# A minibinder against an archaeal OB domain-containing protein

Target: MTLTCVHDLQPKRYIHSFIGEIIRCYPLSMALVGDEPMPVRHVVLSDCSGWIRVKLWGQDALDAARGQCIQIHNVWCYQKQGGLWLSVGRQSRLMFRTQP

Starting minibinder: NVFDEDDENPWDAAMRFIMRLMFKVEESGKITEEQIKKFAEKVIKFLKEIKKLLSDEQLKILYKLLRQLIRWFKKKLAAQQ

The predicted pose of the binder on its target:
């Protein structure tokens, strides 16, 4: 499994494996996916090379907390409004490593 | 204090409670009018218990969210018929 650091991320790429620590959680909110209500939360993940914003959906959004270490597989990297983001999707696998 | 400051803040606690309860209703596979009523009663009871920890504006938003979720459940119920 190849890990990618934040500073090596490029847009329009799938990242095989990424590990970061949640250093900030934005407030939980709800958004419609189609017409289905779904919890959503932005978080900031950091590794020693930098930080990146991640949008979490569903149970991942509900479970996220500052200080948790997250490993994400098969995550899409894209550019939005001058910054890079990670999109956790149906093909992604996310694991919390410090879940209390 | 209902919430430990190391665990979560009141806004996130309220959102998490409401949304987890919503998911629990959805996991049953079929939605009934009784489930919708119990969902609403549980959310209202919880919000009354924590209202002192939230601003008036935050409470208004959470009650609006509750109404939106009830409408969604009623739509799903009708679609199941």
């Amino acid at each position: 499994m190849t890990l990618t650091c934040v500073h090596d991320l490029q847009p329009k790429r799938y990242i095989h494996s990424f590990i970061g620590e949640i250093i900030r959680c934005y407030p939980l909110s709800m958004a419609l996916v189609g017409d289905e209500p779904m919890p959503v939360r932005h978080v900031v993940l950091s590794d020693c090379s930098g930080w990146i914003r991640v949008k979490l959906w569903g149970q991942d959004a509900l479970d996220a907390a500052r200080g948790q270490c997250i490993q994400i597989h098969n995550v899409w990297c894209y550019q939005k409004q001058g910054g890079l983001w990670l999109s956790v999707g149906r093909q992604s696998r996310l694991m919390f490593r410090t879940q209390p | 204090n209902v919430f430990d400051e190391d665990d979560e803040n009141p806004w996130d606690a309220a959102m998490r409670f409401i949304m987890r309860l919503m998911f629990k209703v959805e996991e049953s596979g079929k939605i009934t009018e009784e489930q919708i009523k119990k969902f609403a009663e549980k959310v209202i009871k919880f919000l009354k218990e924590i209202k002192k920890l939230l601003s008036d504006e935050q409470l208004k938003i959470l009650y609006k969210l509750l109404r939106q979720l009830i409408r969604w459940f009623k739509k799903k119920l009708a679609a199941q018929q």

All structures and binding outcomes here were computed, and none was measured.

## Contacts along the binder's first helix

The first step put glutamate in place of Asp12 and isoleucine in place of Leu69, and predicted affinity stayed about level. Glu12 kept the salt bridge to the target's Arg41 and the hydrogen bond to its Leu28 backbone, while Ile69 still rested on the target's Pro37. Some other contacts with Leu28 were lost, and the starting design remained the running best.

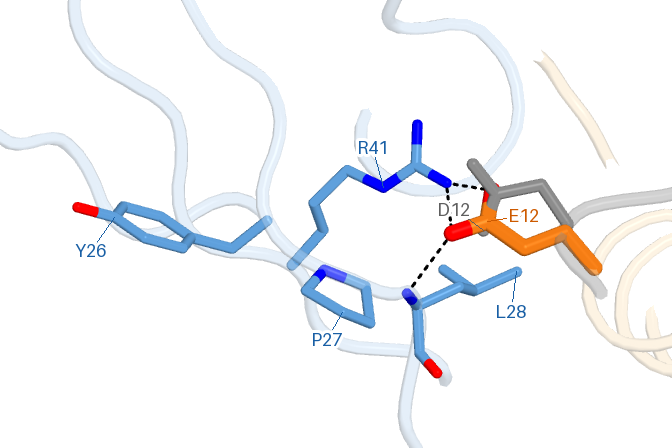
Glutamate in place of Asp12, near target Tyr26, Pro27, Leu28 and Arg41, with the old side chain gray, the new one orange and target residues blue. Dashes in these pictures mark polar contacts in a single prediction; the text goes by what most predictions agree on, which may be fewer bonds.

With leucine in place of Phe23, the binder was predicted to bind far more weakly. The ring had lain against the target's Pro39, Gly58, Gln59 and Leu62, and without it no reliable complex emerged. A smaller, branched side chain probably could not cover that patch, so phenylalanine stayed.

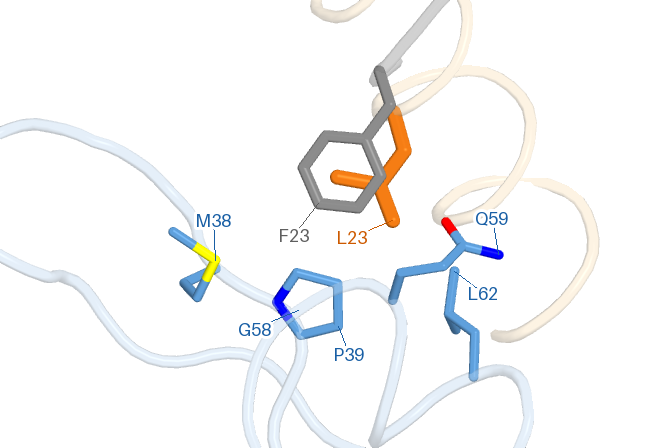
Leucine in place of Phe23, with target Met38, Pro39, Gly58, Gln59 and Leu62.

Asparagine in place of Phe23 also made predicted affinity fall steeply, and was discarded. The binder's position became uncertain, plausibly because a short amide offered little to a largely nonpolar surface.

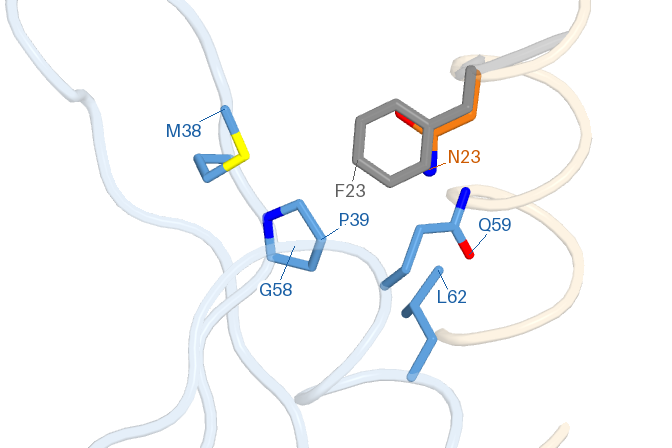
Asparagine in place of Phe23, overlaid on the earlier pose, with target Met38, Pro39, Gly58, Gln59 and Leu62.

Glutamine in place of Glu5, together with serine in place of Arg16, was predicted to bind better and became the running best. Position 5, in a loop, made no lasting contact either way. Arg16 had touched the target's Leu28 and Leu62 and hydrogen-bonded to the Leu62 backbone, but its positive charge lay near the target's Arg41. Ser16 only grazed the two leucines, and the binder's Arg20 took over the hydrogen bond and packing at Leu62. Relief of charge repulsion may have helped, though neither substitution was tested alone.

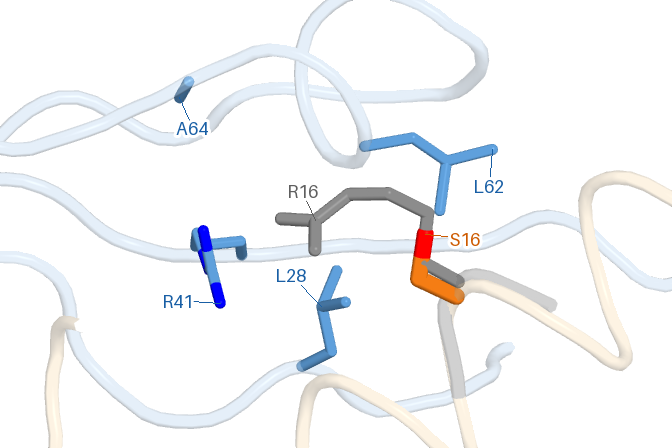
Serine in place of Arg16, with target Leu28, Arg41, Leu62 and Ala64.

Serine in place of Asp12 was predicted to bind much worse and was not kept. Aspartate had engaged the target's Arg41 and Leu28 backbone, whereas the serine variant could not be placed with confidence. Since glutamate had been tolerated here, the negative charge probably mattered more than exact length.

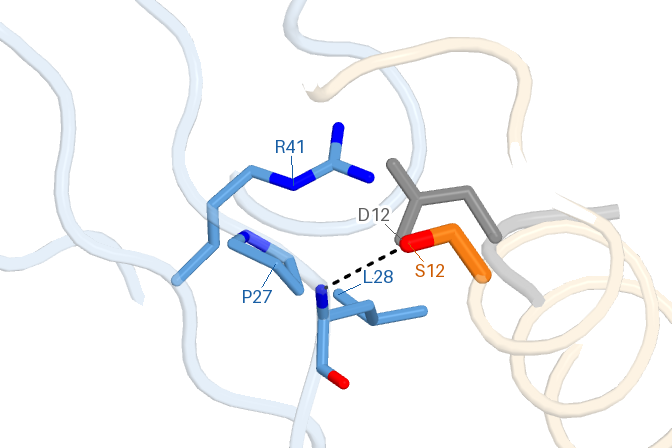
Serine in place of Asp12, with target Pro27, Leu28 and Arg41.

Predicted affinity fell sharply with glutamine in place of Phe23, so the running best stood. The ring's contacts, now with the target's Met38, Pro39, Gly58 and Leu62, gave way to an uncertain pose. A longer amide seemed no better suited to this patch than asparagine.

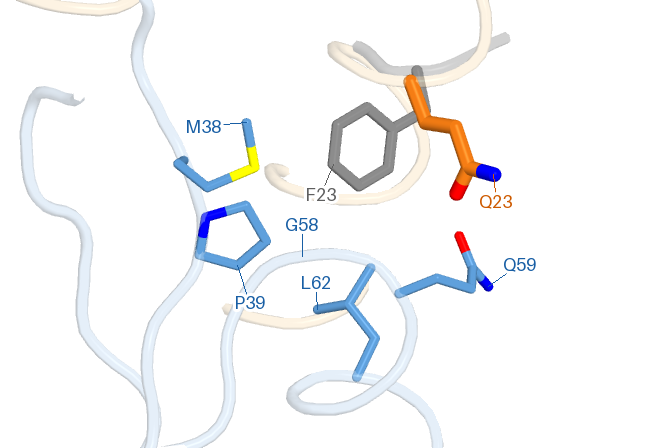
Glutamine in place of Phe23, overlaid on the earlier pose, with target Met38, Pro39, Gly58, Gln59 and Leu62.

## Around the target's Leu28 and Met30, and the binder's N-terminal loop

With methionine in place of Leu65, in the third helix, the design was predicted to bind more tightly and became the running best. Both side chains leaned on the target's Met30, but now the binder's Leu69 reached it too. Flexible methionine may have let this nonpolar cluster settle more snugly.

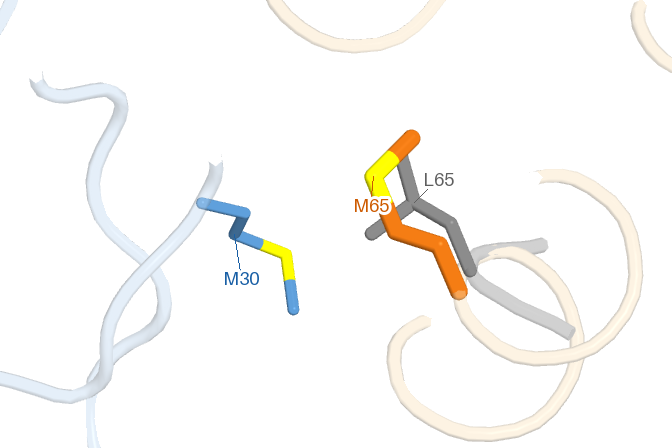
Methionine in place of Leu65, with target Met30.

Aspartate in place of Met15 brought a large fall in predicted affinity and was dropped. Methionine had covered the target's Leu28, Ser29 and Met30, and the variant found no dependable pose. Burying a carboxylate against that mostly nonpolar stretch would likely have been costly.

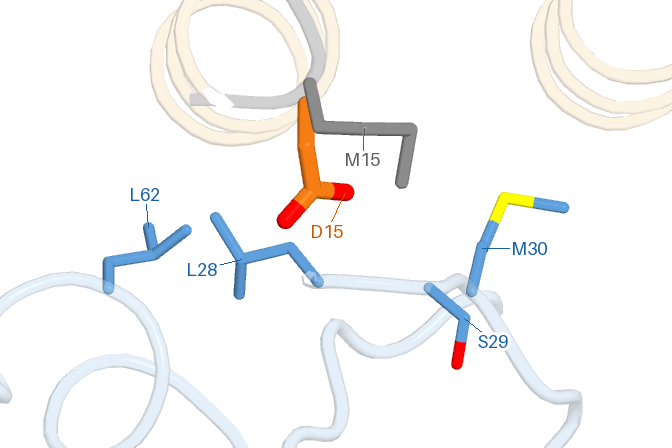
Aspartate in place of Met15, overlaid on the earlier pose, with target Leu28, Ser29, Met30 and Leu62.

A design with aspartate in place of Asn9 was predicted to bind far worse and was set aside. Neither version of this loop residue held a steady contact with the target. The binder's Lys75 lost its salt bridge to the target's Asp35, but the contacts did not explain so large an effect.

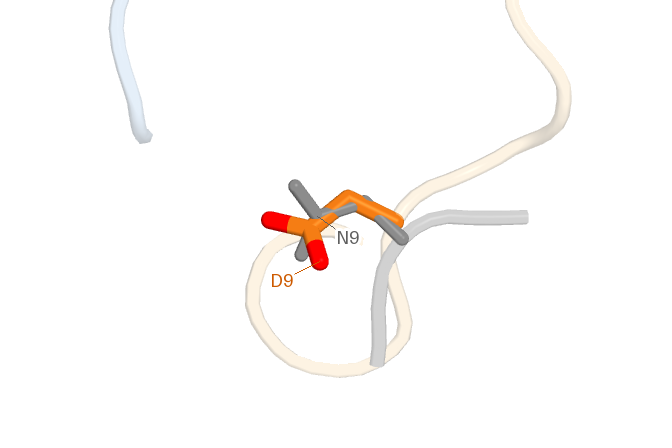
Aspartate in place of Asn9, with no target residue close enough to be drawn.

Histidine in place of Met15 was predicted to bind much more weakly, and methionine was retained. No trustworthy pose replaced the packing on the target's Leu28, Ser29 and Met30. Taken with the aspartate result, this suggested a need for a pliable, nonpolar side chain.

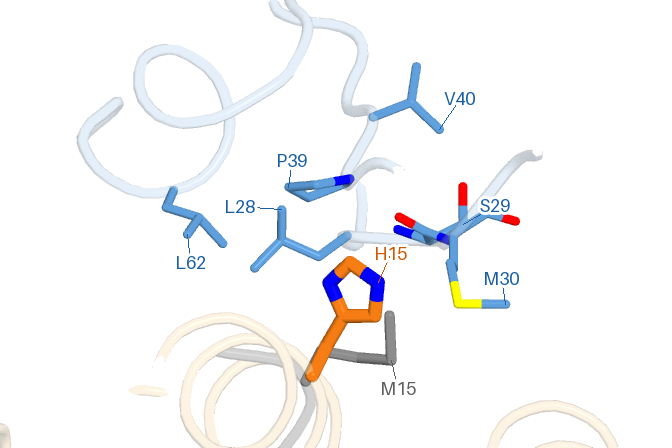
Histidine in place of Met15, overlaid on the earlier pose, with target Leu28, Ser29, Met30, Pro39, Val40 and Leu62.

## The target's short helix and its Asp35 to Pro39 stretch

Histidine in place of Arg20 came with methionine in place of Lys75, and predicted affinity fell a long way, leaving the running best unchanged. Arg20 had held the target's Leu62 and formed a salt bridge with its Asp63, while Lys75 had paired with its Asp35. Removing both positive charges may explain the poorly defined complex, but their shares could not be separated.

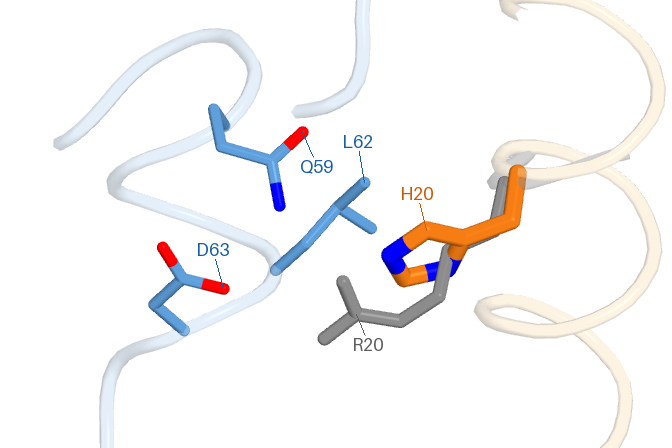
Histidine in place of Arg20, with target Gln59, Leu62 and Asp63.

With lysine in place of Met19, the binder was predicted to bind far worse, and the substitution was abandoned. Methionine had nestled among the target's Met30, Met38, Pro39 and Leu62. The variant had no convincing pose, probably because these nonpolar residues offered a charged amine no partner.

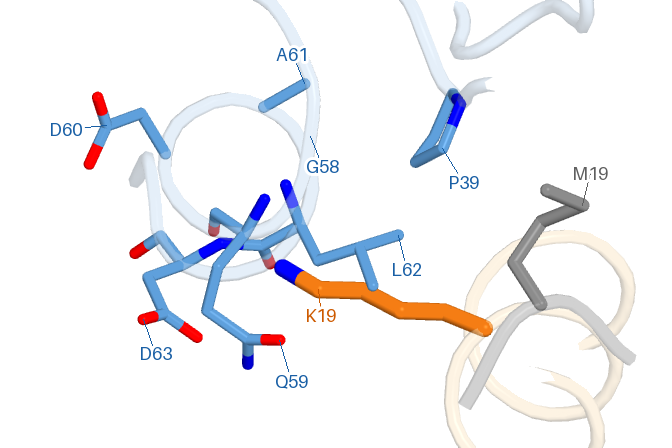
Lysine in place of Met19, overlaid on the earlier pose, with target Pro39 and Gly58 through Asp63.

Methionine in place of Phe3, combined with leucine in place of Trp72, was predicted to bind far more weakly and went no further. Phe3 had only brushed the target's Arg66, whereas Trp72 had spread across its Asp35, Glu36 and Pro37. Losing the broad indole seemed the likelier reason the pose became unreliable, although this step did not isolate it.

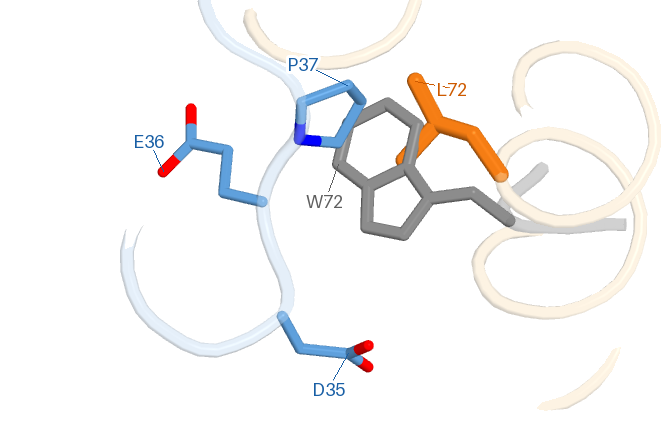
Leucine in place of Trp72, overlaid on the earlier pose, with target Asp35, Glu36 and Pro37.

Asparagine in place of Ser16, along with tryptophan in place of Phe23, made predicted affinity fall heavily, and neither was kept. Asn16 gained a hydrogen bond to the target's Leu62 backbone, and Trp23 added the target's Gln59 to the ring's contacts with Pro39, Gly58 and Leu62. These additions did not account for the decline, which could have come from either substitution.

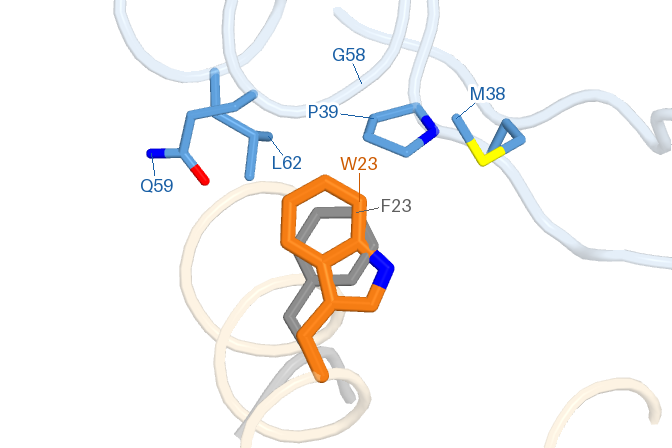
Tryptophan in place of Phe23, with target Met38, Pro39, Gly58, Gln59 and Leu62.

Isoleucine in place of Met22 was predicted to bind much worse and was not adopted. Methionine had touched the target's Pro37, and the variant yielded no well-defined complex. Isoleucine branches close to the backbone, so it may have lacked the reach or disturbed the helix.

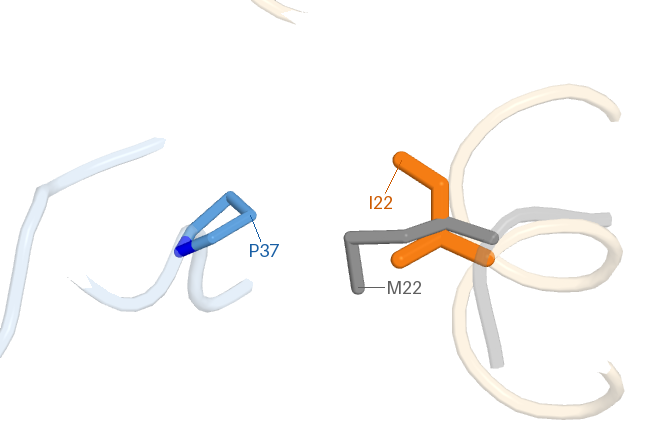
Isoleucine in place of Met22, with target Pro37.

Predicted affinity rose with phenylalanine in place of Met19, giving a new running best. The ring kept the contacts with the target's Met30, Met38, Pro39 and Leu62 and added Pro37, while the binder's Phe23 regained the target's Gln59. The binder's Met22 let go of Pro37, and its Gln68 and Leu69 left Met30. A larger nonpolar side chain apparently filled this central site well enough to outweigh those losses.

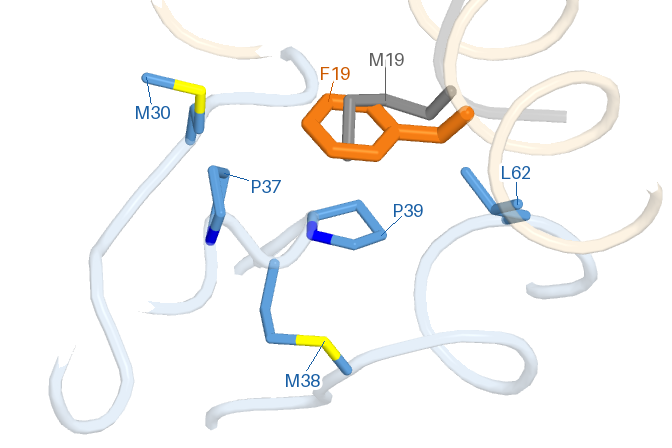
Phenylalanine in place of Met19, with target Met30, Pro37, Met38, Pro39 and Leu62.

Valine in place of Leu69 left predicted affinity essentially unchanged, so leucine stayed. Valine still met the target's Pro37, as did the binder's Met22 once more, while Phe23 lost the target's Met38. As with isoleucine earlier, the exact aliphatic shape seemed to matter little.

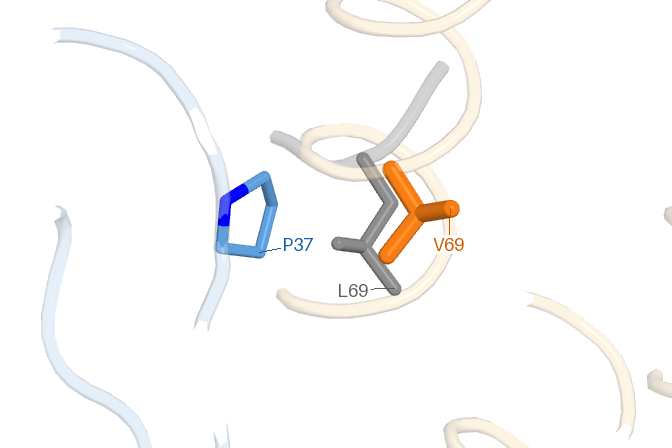
Valine in place of Leu69, with target Pro37.

## What this target wants from a binder

The best design overall carried Gln5, Ser16, Phe19 and Met65. It had a confidently modelled interface and was predicted to bind far better than the start.

Final minibinder: NVFDQDDENPWDAAMSFIFRLMFKVEESGKITEEQIKKFAEKVIKFLKEIKKLLSDEQLKILYKMLRQLIRWFKKKLAAQQ

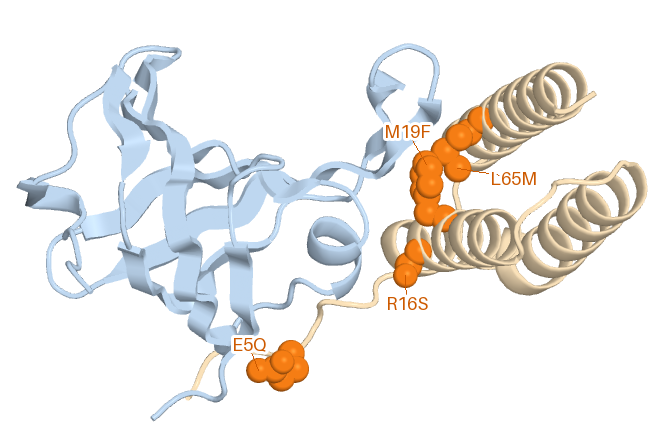
The final complex, with the target pale blue, the binder pale orange and side chains that differ from the start as orange spheres.

The predictions favored a nonpolar center on the binder's first helix: Met15 against the target's Leu28 and Ser29, Phe19 amid its Met30, Pro37 to Pro39 and Leu62, and Phe23 reaching its Gly58 and Gln59. From the third helix, they favored Met65 on the target's Met30 and accepted leucine, isoleucine or valine at 69. Trp72 also looked worth keeping.

Around that center, they favored an acid at binder position 12 for the target's Arg41 and, on evidence from paired substitutions only, Arg20 for its Asp63 and a small neutral residue at 16. They disfavored polar or charged replacements at 15, 19 and 23, leucine at 23, isoleucine at 22 and, for unclear reasons, aspartate at 9.